Side-chain choices in a minibinder against ComFB

The target is late competence development protein ComFB: MFKTVVNLTQQAVISEIENVLDAYPCHPYQKAFAIPDLRQELIAYVLNRIPCVYSVVDNERKAILLNYQLPSAQQQIQLENLIHQGIYAILQEKSDWVNRHLPEATQCSVEPSHWFG

The starting binder has 92 residues: SEAEELFQDLLALLRQNSHKLRRRYPMISKKKVEEIYEKFKKKAVKRYNEILREKGSVSTAEIFEIMRVMRRYILRAYRRLRAEEERRRRGQ

A model of the two together, with the target as the first chain:
Amino acid sequence: MFKTVVNLTQQAVISEIENVLDAYPCHPYQKAFAIPDLRQELIAYVLNRIPCVYSVVDNERKAILLNYQLPSAQQQIQLENLIHQGIYAILQEKSDWVNRHLPEATQCSVEPSHWFG
Amino acid sequence: SEAEELFQDLLALLRQNSHKLRRRYPMISKKKVEEIYEKFKKKAVKRYNEILREKGSVSTAEIFEIMRVMRRYILRAYRRLRAEEERRRRGQ
């Protein structure tokens, strides 16, 4: 199998955005970032402001496992701070757009799944 | 199978990460970390087996969804415990 380059940072960012938003009020935060365009902007905001870590791996399964490793405690705090900054910056910049596109019917996404009750 | 091995490896990584999070949640004992992990692991395994029974296989995407939900609920449990400790300190 070819060795491949994987971005260890991207999955950590996506997962941590979900966890940070889980602690925010539903309106306007969780609803706003349930909109795919805004979620992508938040992901890009964070990825542009942290050093991405790349690794060379020789199989796909190992690459997947590496993407699920948590960063250090210091890196975790830095990542959370950047996510908070991104949430604030995007909502400040796009307040009119958000108000026009915020679906009133969108449920807050953090209700427990019925299988986790 | 490869799916089962991936799921078990991800569960093991999540257990390790749960213990590492004690640096951010020092009020949570090692015993409590294991209790919370085992509680949600049982539910994650149940969901995995449910999909396997219904579909005959479990996709990588389904495994990631199980792991994402499990991690979210572990973190919710940790935040709840931190909030309880903070209320206790303010109430003294």

The largely helical target site includes acidic Glu18, Asp22 and Glu80, a hydrophobic stretch from Ile64 to Leu70, and the rings of Pro112, Trp115 and Phe116. Every structure here, like every gain, loss or neutral effect, is computed rather than measured. Each mutant is compared with the parent sequence, the best binder so far.

Problem: R47L+R76K replaces arginines in helices 2 and 3 of a parent sequence with no reliable pose. Is predicted binding increased, decreased or unchanged?

Solution: Decreased. The mutant cannot be placed reliably either, so contacts offer no explanation.

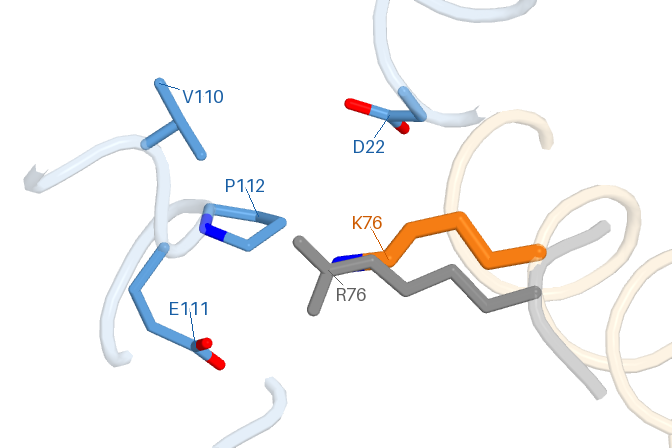
R76K is shown near target Asp22 and Pro112, with the old side chain gray, the new one orange and target residues blue. Dashes in these pictures mark polar contacts in a single prediction; only those that persist from model to model count as bonds in the text.

Problem: K43M+R71A removes positive charges from helices 2 and 3, their partners unknown. Should this mutant bind better or worse?

Solution: Worse; predicted binding drops. The pose stays uncertain, as does the cause.

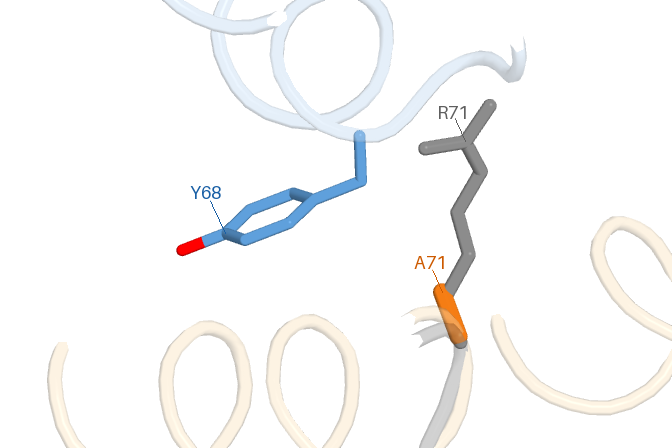
R71A appears beside target Tyr68, with the old binder overlaid on the new pose.

Problem: L13F+Y73I adds a ring to helix 1 and takes one from helix 3, where contacts are undefined. Is binding lost?

Solution: Yes, computed binding declines. There is no dependable structure to say why.

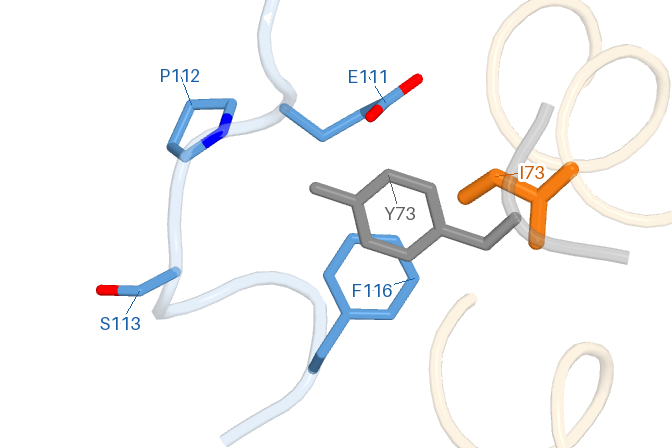
Y73I is shown with target Pro112 and Phe116.

Problem: Binder Leu14 and Tyr73, in helices 1 and 3, have no established partners. With L14Q+Y73F, would the binder hold on more firmly?

Solution: Yes, more firmly in the prediction, and this becomes the parent sequence. A credible pose emerges: Gln14 lies against target Tyr68 and hydrogen-bonds to it, while Phe73 meets target Pro112 and Phe116. Either edit could be anchoring it.

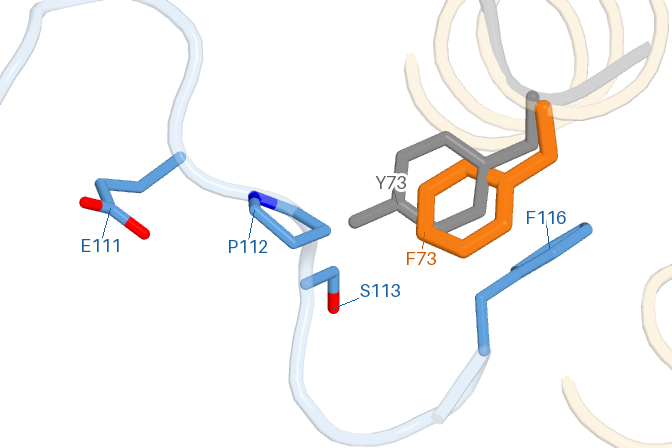
Y73F is shown with target Pro112 and Phe116.

Problem: In helix 1, Leu10 rests on target Ile64, Leu65 and Tyr68, while Asn17 hydrogen-bonds to the target backbone at Tyr68 and Leu70. How does L10M+N17S affect recognition?

Solution: Predicted recognition suffers greatly, and the pose becomes unreliable. Serine may be too short for those bonds, or flexible methionine may fit the patch poorly.

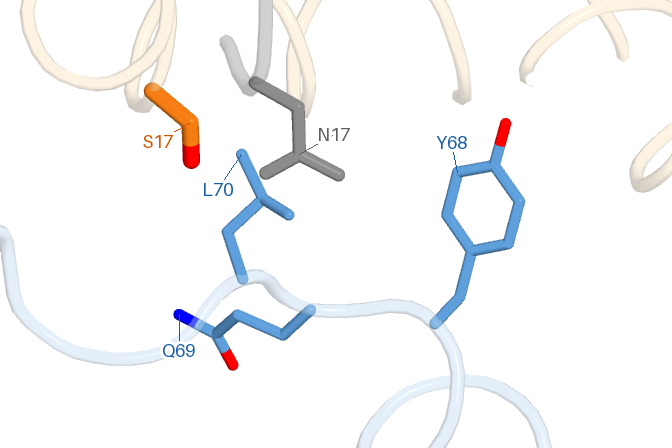
N17S is overlaid on the earlier pose beside target Tyr68, Gln69 and Leu70.

Problem: Lys43 in helix 2 touches target Phe116 and bonds to its backbone; Thr60 in helix 3 grazes target Glu60 and Ile64. How would you classify K43E+T60V?

Solution: Computed binding is sharply decreased, with no trustworthy pose. Glutamate cannot donate lysine's hydrogen bond and may be repelled by the target's chain end at Phe116, though T60V could contribute.

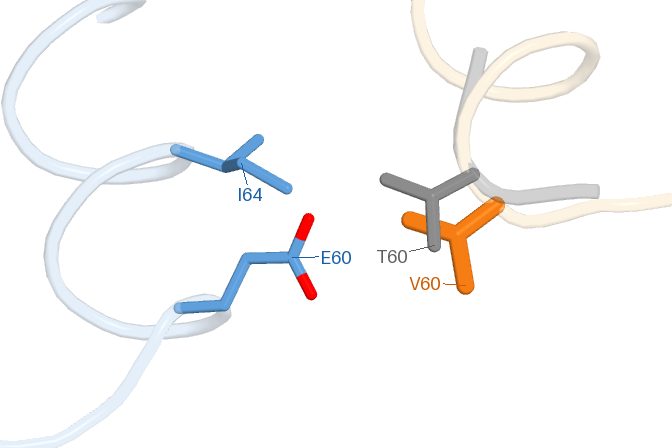
T60V is overlaid on the earlier pose near target Glu60 and Ile64.

Problem: Arg23 in helix 1 leans on target Ala73, and Phe40 in helix 2 on target Phe116. Is R23A+F40Y a better or worse mutant to order?

Solution: Far better; predicted binding improves, and both edits join the parent sequence. Ala23 only brushes target Ala73, Tyr40 keeps the ring contact, and binder Arg24 gains packing and a hydrogen bond with target Gln76. Trimming Arg23 may free its neighbour, but neither edit is tested alone.

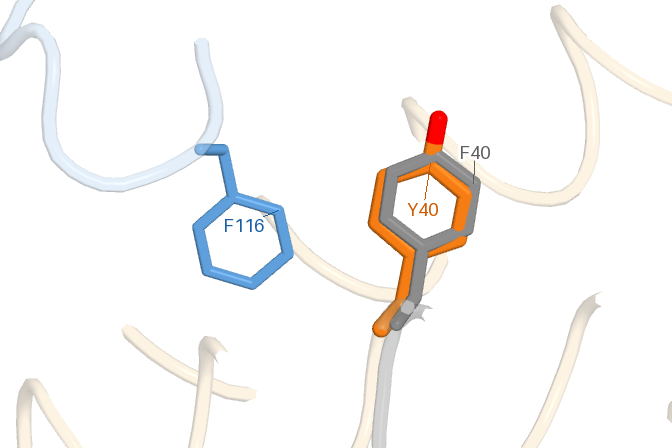
F40Y is shown beside target Phe116.

Problem: Binder Asn17 bonds to the target backbone at Tyr68 and Leu70, and Ile66 in helix 3 contacts target Trp115. Is binding lost with N17F+I66L?

Solution: Yes, modelled binding declines steeply. Leu66 still meets target Trp115, but Phe17 touches target Leu70 without the backbone bonds, and binder Gln14, Leu21 and Arg24 each lose a contact. The missing amide is the likelier cause.

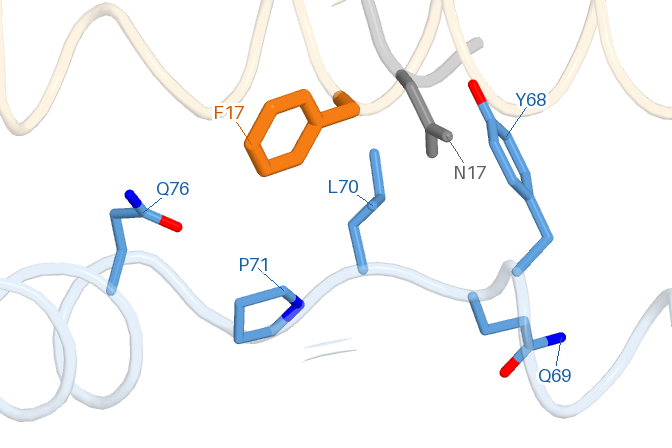
N17F is shown with target Tyr68, Leu70 and Gln76.

Problem: Arg24 in helix 1 contacts target Ala73 and Gln76 and pairs with Glu80; Arg79 in helix 3 touches target Ala23 and pairs with Asp22. Would R24E+R79W grip more firmly?

Solution: No, the predicted grip is much weaker, and no clear pose remains. Both edits remove a positive charge facing an acid, and Glu24 probably adds repulsion.

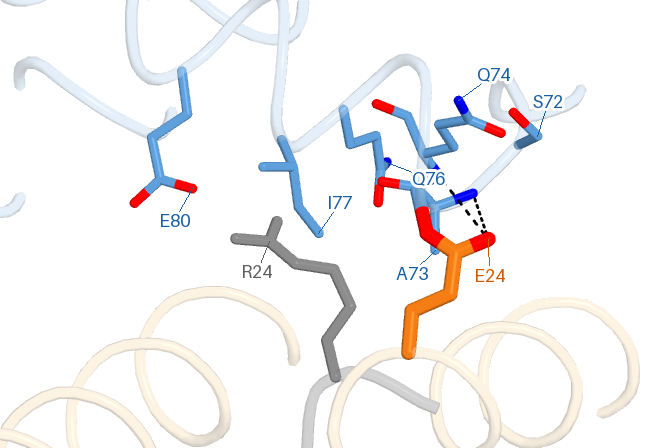
R24E is shown with target Ala73, Gln76 and Glu80.

Problem: Binder Arg24 forms a salt bridge with target Glu80, as Arg68 in helix 3 does with target Glu18. What does R24L+R68P do to recognition?

Solution: Computed recognition suffers. Leu24 lies against target Gln76 and Ile77, Pro68 finds no lasting partner, and binder Lys43 gains a backbone bond to target Phe116. The lost salt bridges probably outweigh that, and proline may distort the helix.

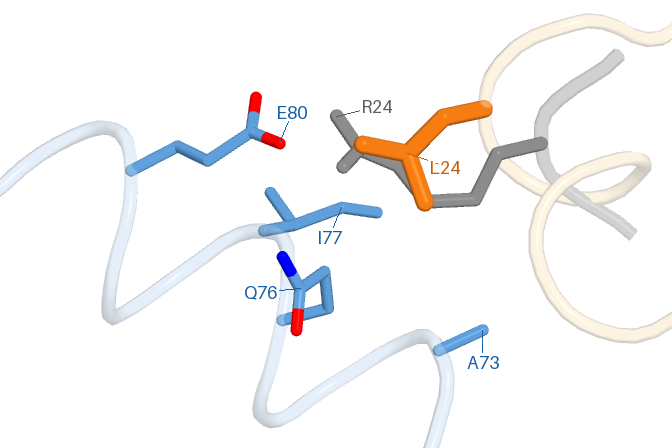
R24L is shown with target Gln76, Ile77 and Glu80.

Problem: Binder Phe73 now rests on target Phe116. Does F73Y leave predicted binding increased, decreased or unchanged?

Solution: Essentially unchanged, so the parent sequence keeps Phe73. Tyr73 touches target Pro112 and Phe116 and bonds to the Ser113 backbone, perhaps just repaying the cost of taking its hydroxyl out of water. Either ring serves, hinting that L14Q mattered more in the earlier pair.

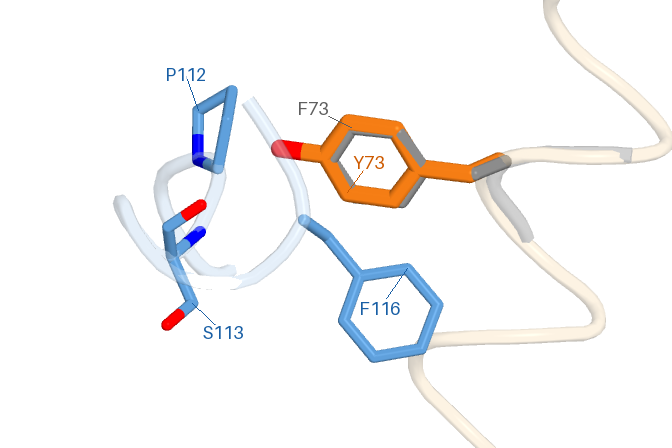
F73Y is shown with target Pro112, Ser113 and Phe116.

Problem: Binder Leu10 sits among target Ile64, Leu65 and Tyr68. Should L10F bind better or worse?

Solution: Worse; predicted binding drops. Phe10 keeps those partners, and binder Arg72 gains packing on target Glu18, but binder Leu6 and Gln14 lose target Ile64 and Tyr68, respectively. The larger ring seems to wedge its neighbours away.

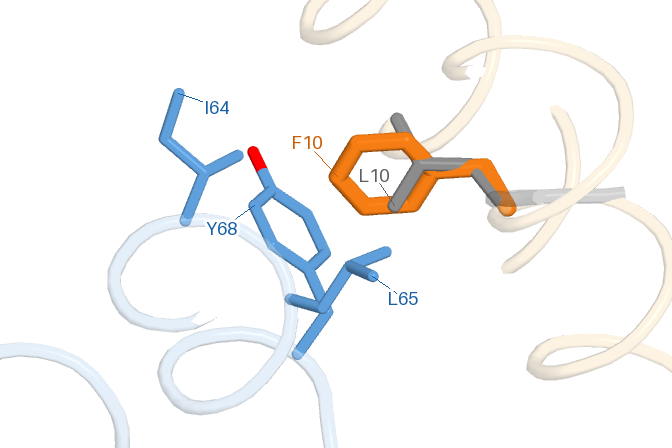
L10F is shown with target Ile64, Leu65 and Tyr68.

Problem: Binder Phe64, in helix 3, makes no consistent target contact. Is binding lost with F64L?

Solution: No, predicted binding is gained, and the edit enters the parent sequence. Leu64 only skims target Ile64. A smaller side chain may settle more easily here, though so light a contact explains little.

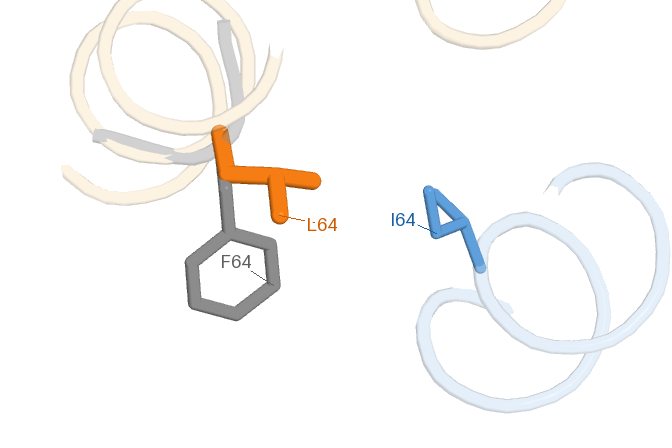
F64L is shown beside target Ile64.

Problem: Binder Gln14 and Arg71 both touch and hydrogen-bond to target Tyr68, and Arg71 also bonds to target Ser15. Would Q14E+R71K hold more firmly?

Solution: No, less firmly, as modelled. Glu14 keeps its contacts, but Lys71 retains only packing, and binder Met67 loses its backbone bond to target Tyr68. Lysine probably cannot replace arginine's broad hydrogen-bonding group, although the new charge at position 14 may also cost something.

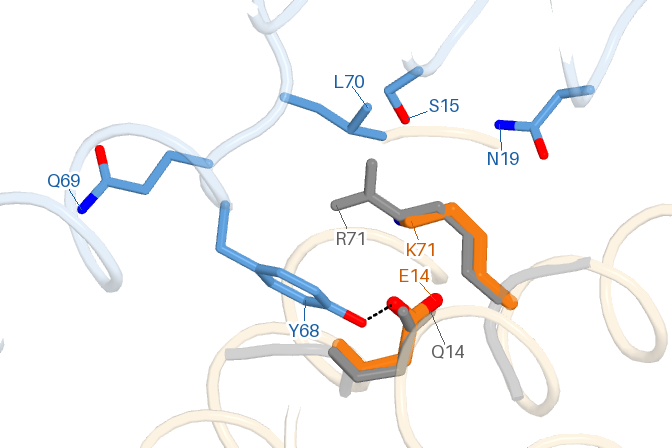
Q14E+R71K is shown with target Ser15 and Tyr68.

Problem: In helix 1, Asp9 pairs with target Arg61 and touches Leu65, while Asn17 bonds to the target backbone. How does recognition respond to D9P+N17L?

Solution: Predicted recognition suffers badly. Pro9 merely grazes target Leu65, Leu17 keeps only packing on target Leu70, and binder Arg24 and Met67 lose hydrogen bonds. Missing polar anchors and a proline-strained helix are both plausible causes.

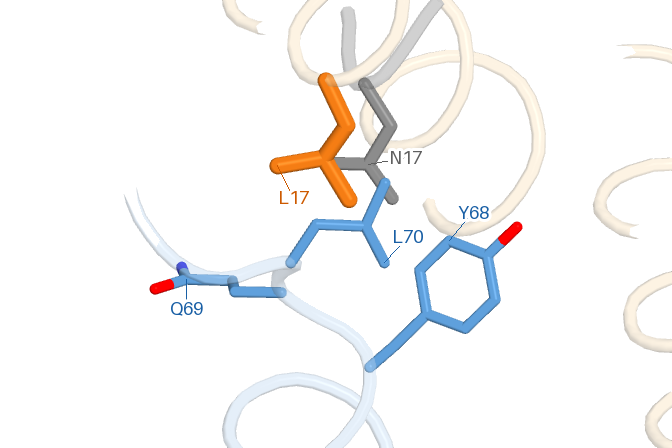
N17L is shown with target Tyr68, Gln69 and Leu70.

Problem: In helix 3, Val69 touches target Trp115, while Arg72 pairs with target Glu18 and lies against Asp22. How would you classify V69E+R72W?

Solution: Computed binding is decreased. Glu69 hydrogen-bonds to target Trp115 and Trp72 reaches target Pro112, but binder positions 68 and 72 both lose their salt bridges to target Glu18. The new contacts apparently fail to compensate.

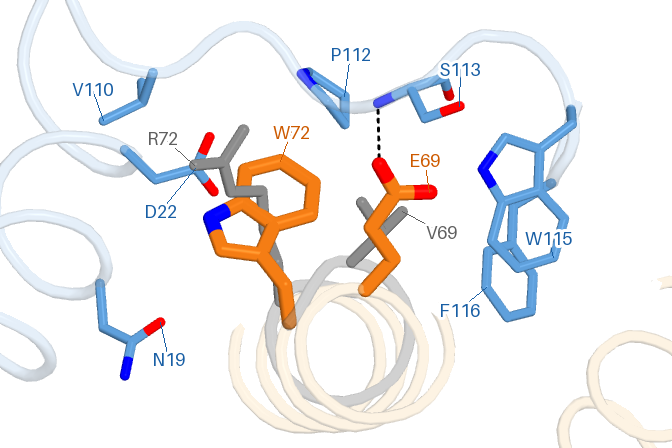
V69E+R72W is shown with target Asp22, Pro112, Trp115 and Phe116.

The best design carries L14Q+R23A+F40Y+F64L+Y73F and is predicted to bind far better than the start, with a confidently modelled interface: SEAEELFQDLLALQRQNSHKLRARYPMISKKKVEEIYEKYKKKAVKRYNEILREKGSVSTAEILEIMRVMRRFILRAYRRLRAEEERRRRGQ

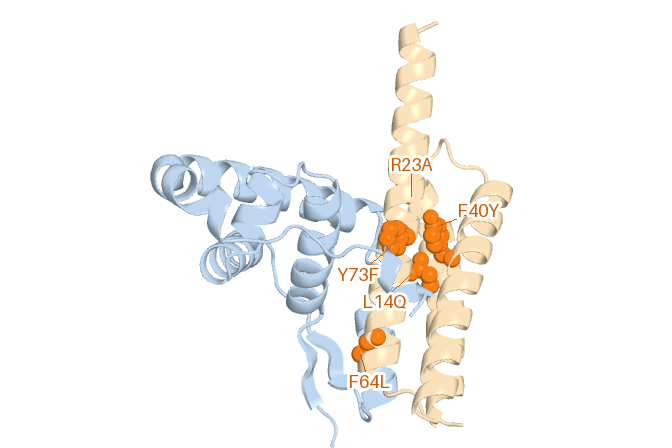
The whole complex shows the target in pale blue, the binder in pale orange and side chains that differ from the start as orange spheres.

The predictions favor a binder that surrounds target Tyr68 and Leu70 with snug packing and hydrogen bonds: leucine at binder position 10, glutamine at 14, asparagine at 17 and arginine at 71. They also favor complementary charges, with binder Asp9 facing target Arg61, Arg24 facing target Glu80, and arginines at 68, 72, 76 and 79 facing target Glu18 and Asp22. Binder position 73 accepts phenylalanine or tyrosine, 64 prefers leucine to phenylalanine, and Ala23 and Tyr40 are favored as a pair.

They disfavor a bulky ring at binder position 10, hydrophobic replacements for Asn17, charge reversals at 24 or 43, prolines within the helices, and trading salt bridges for packing. Apart from the first, these cautions rest on paired edits, so each position's share is an inference.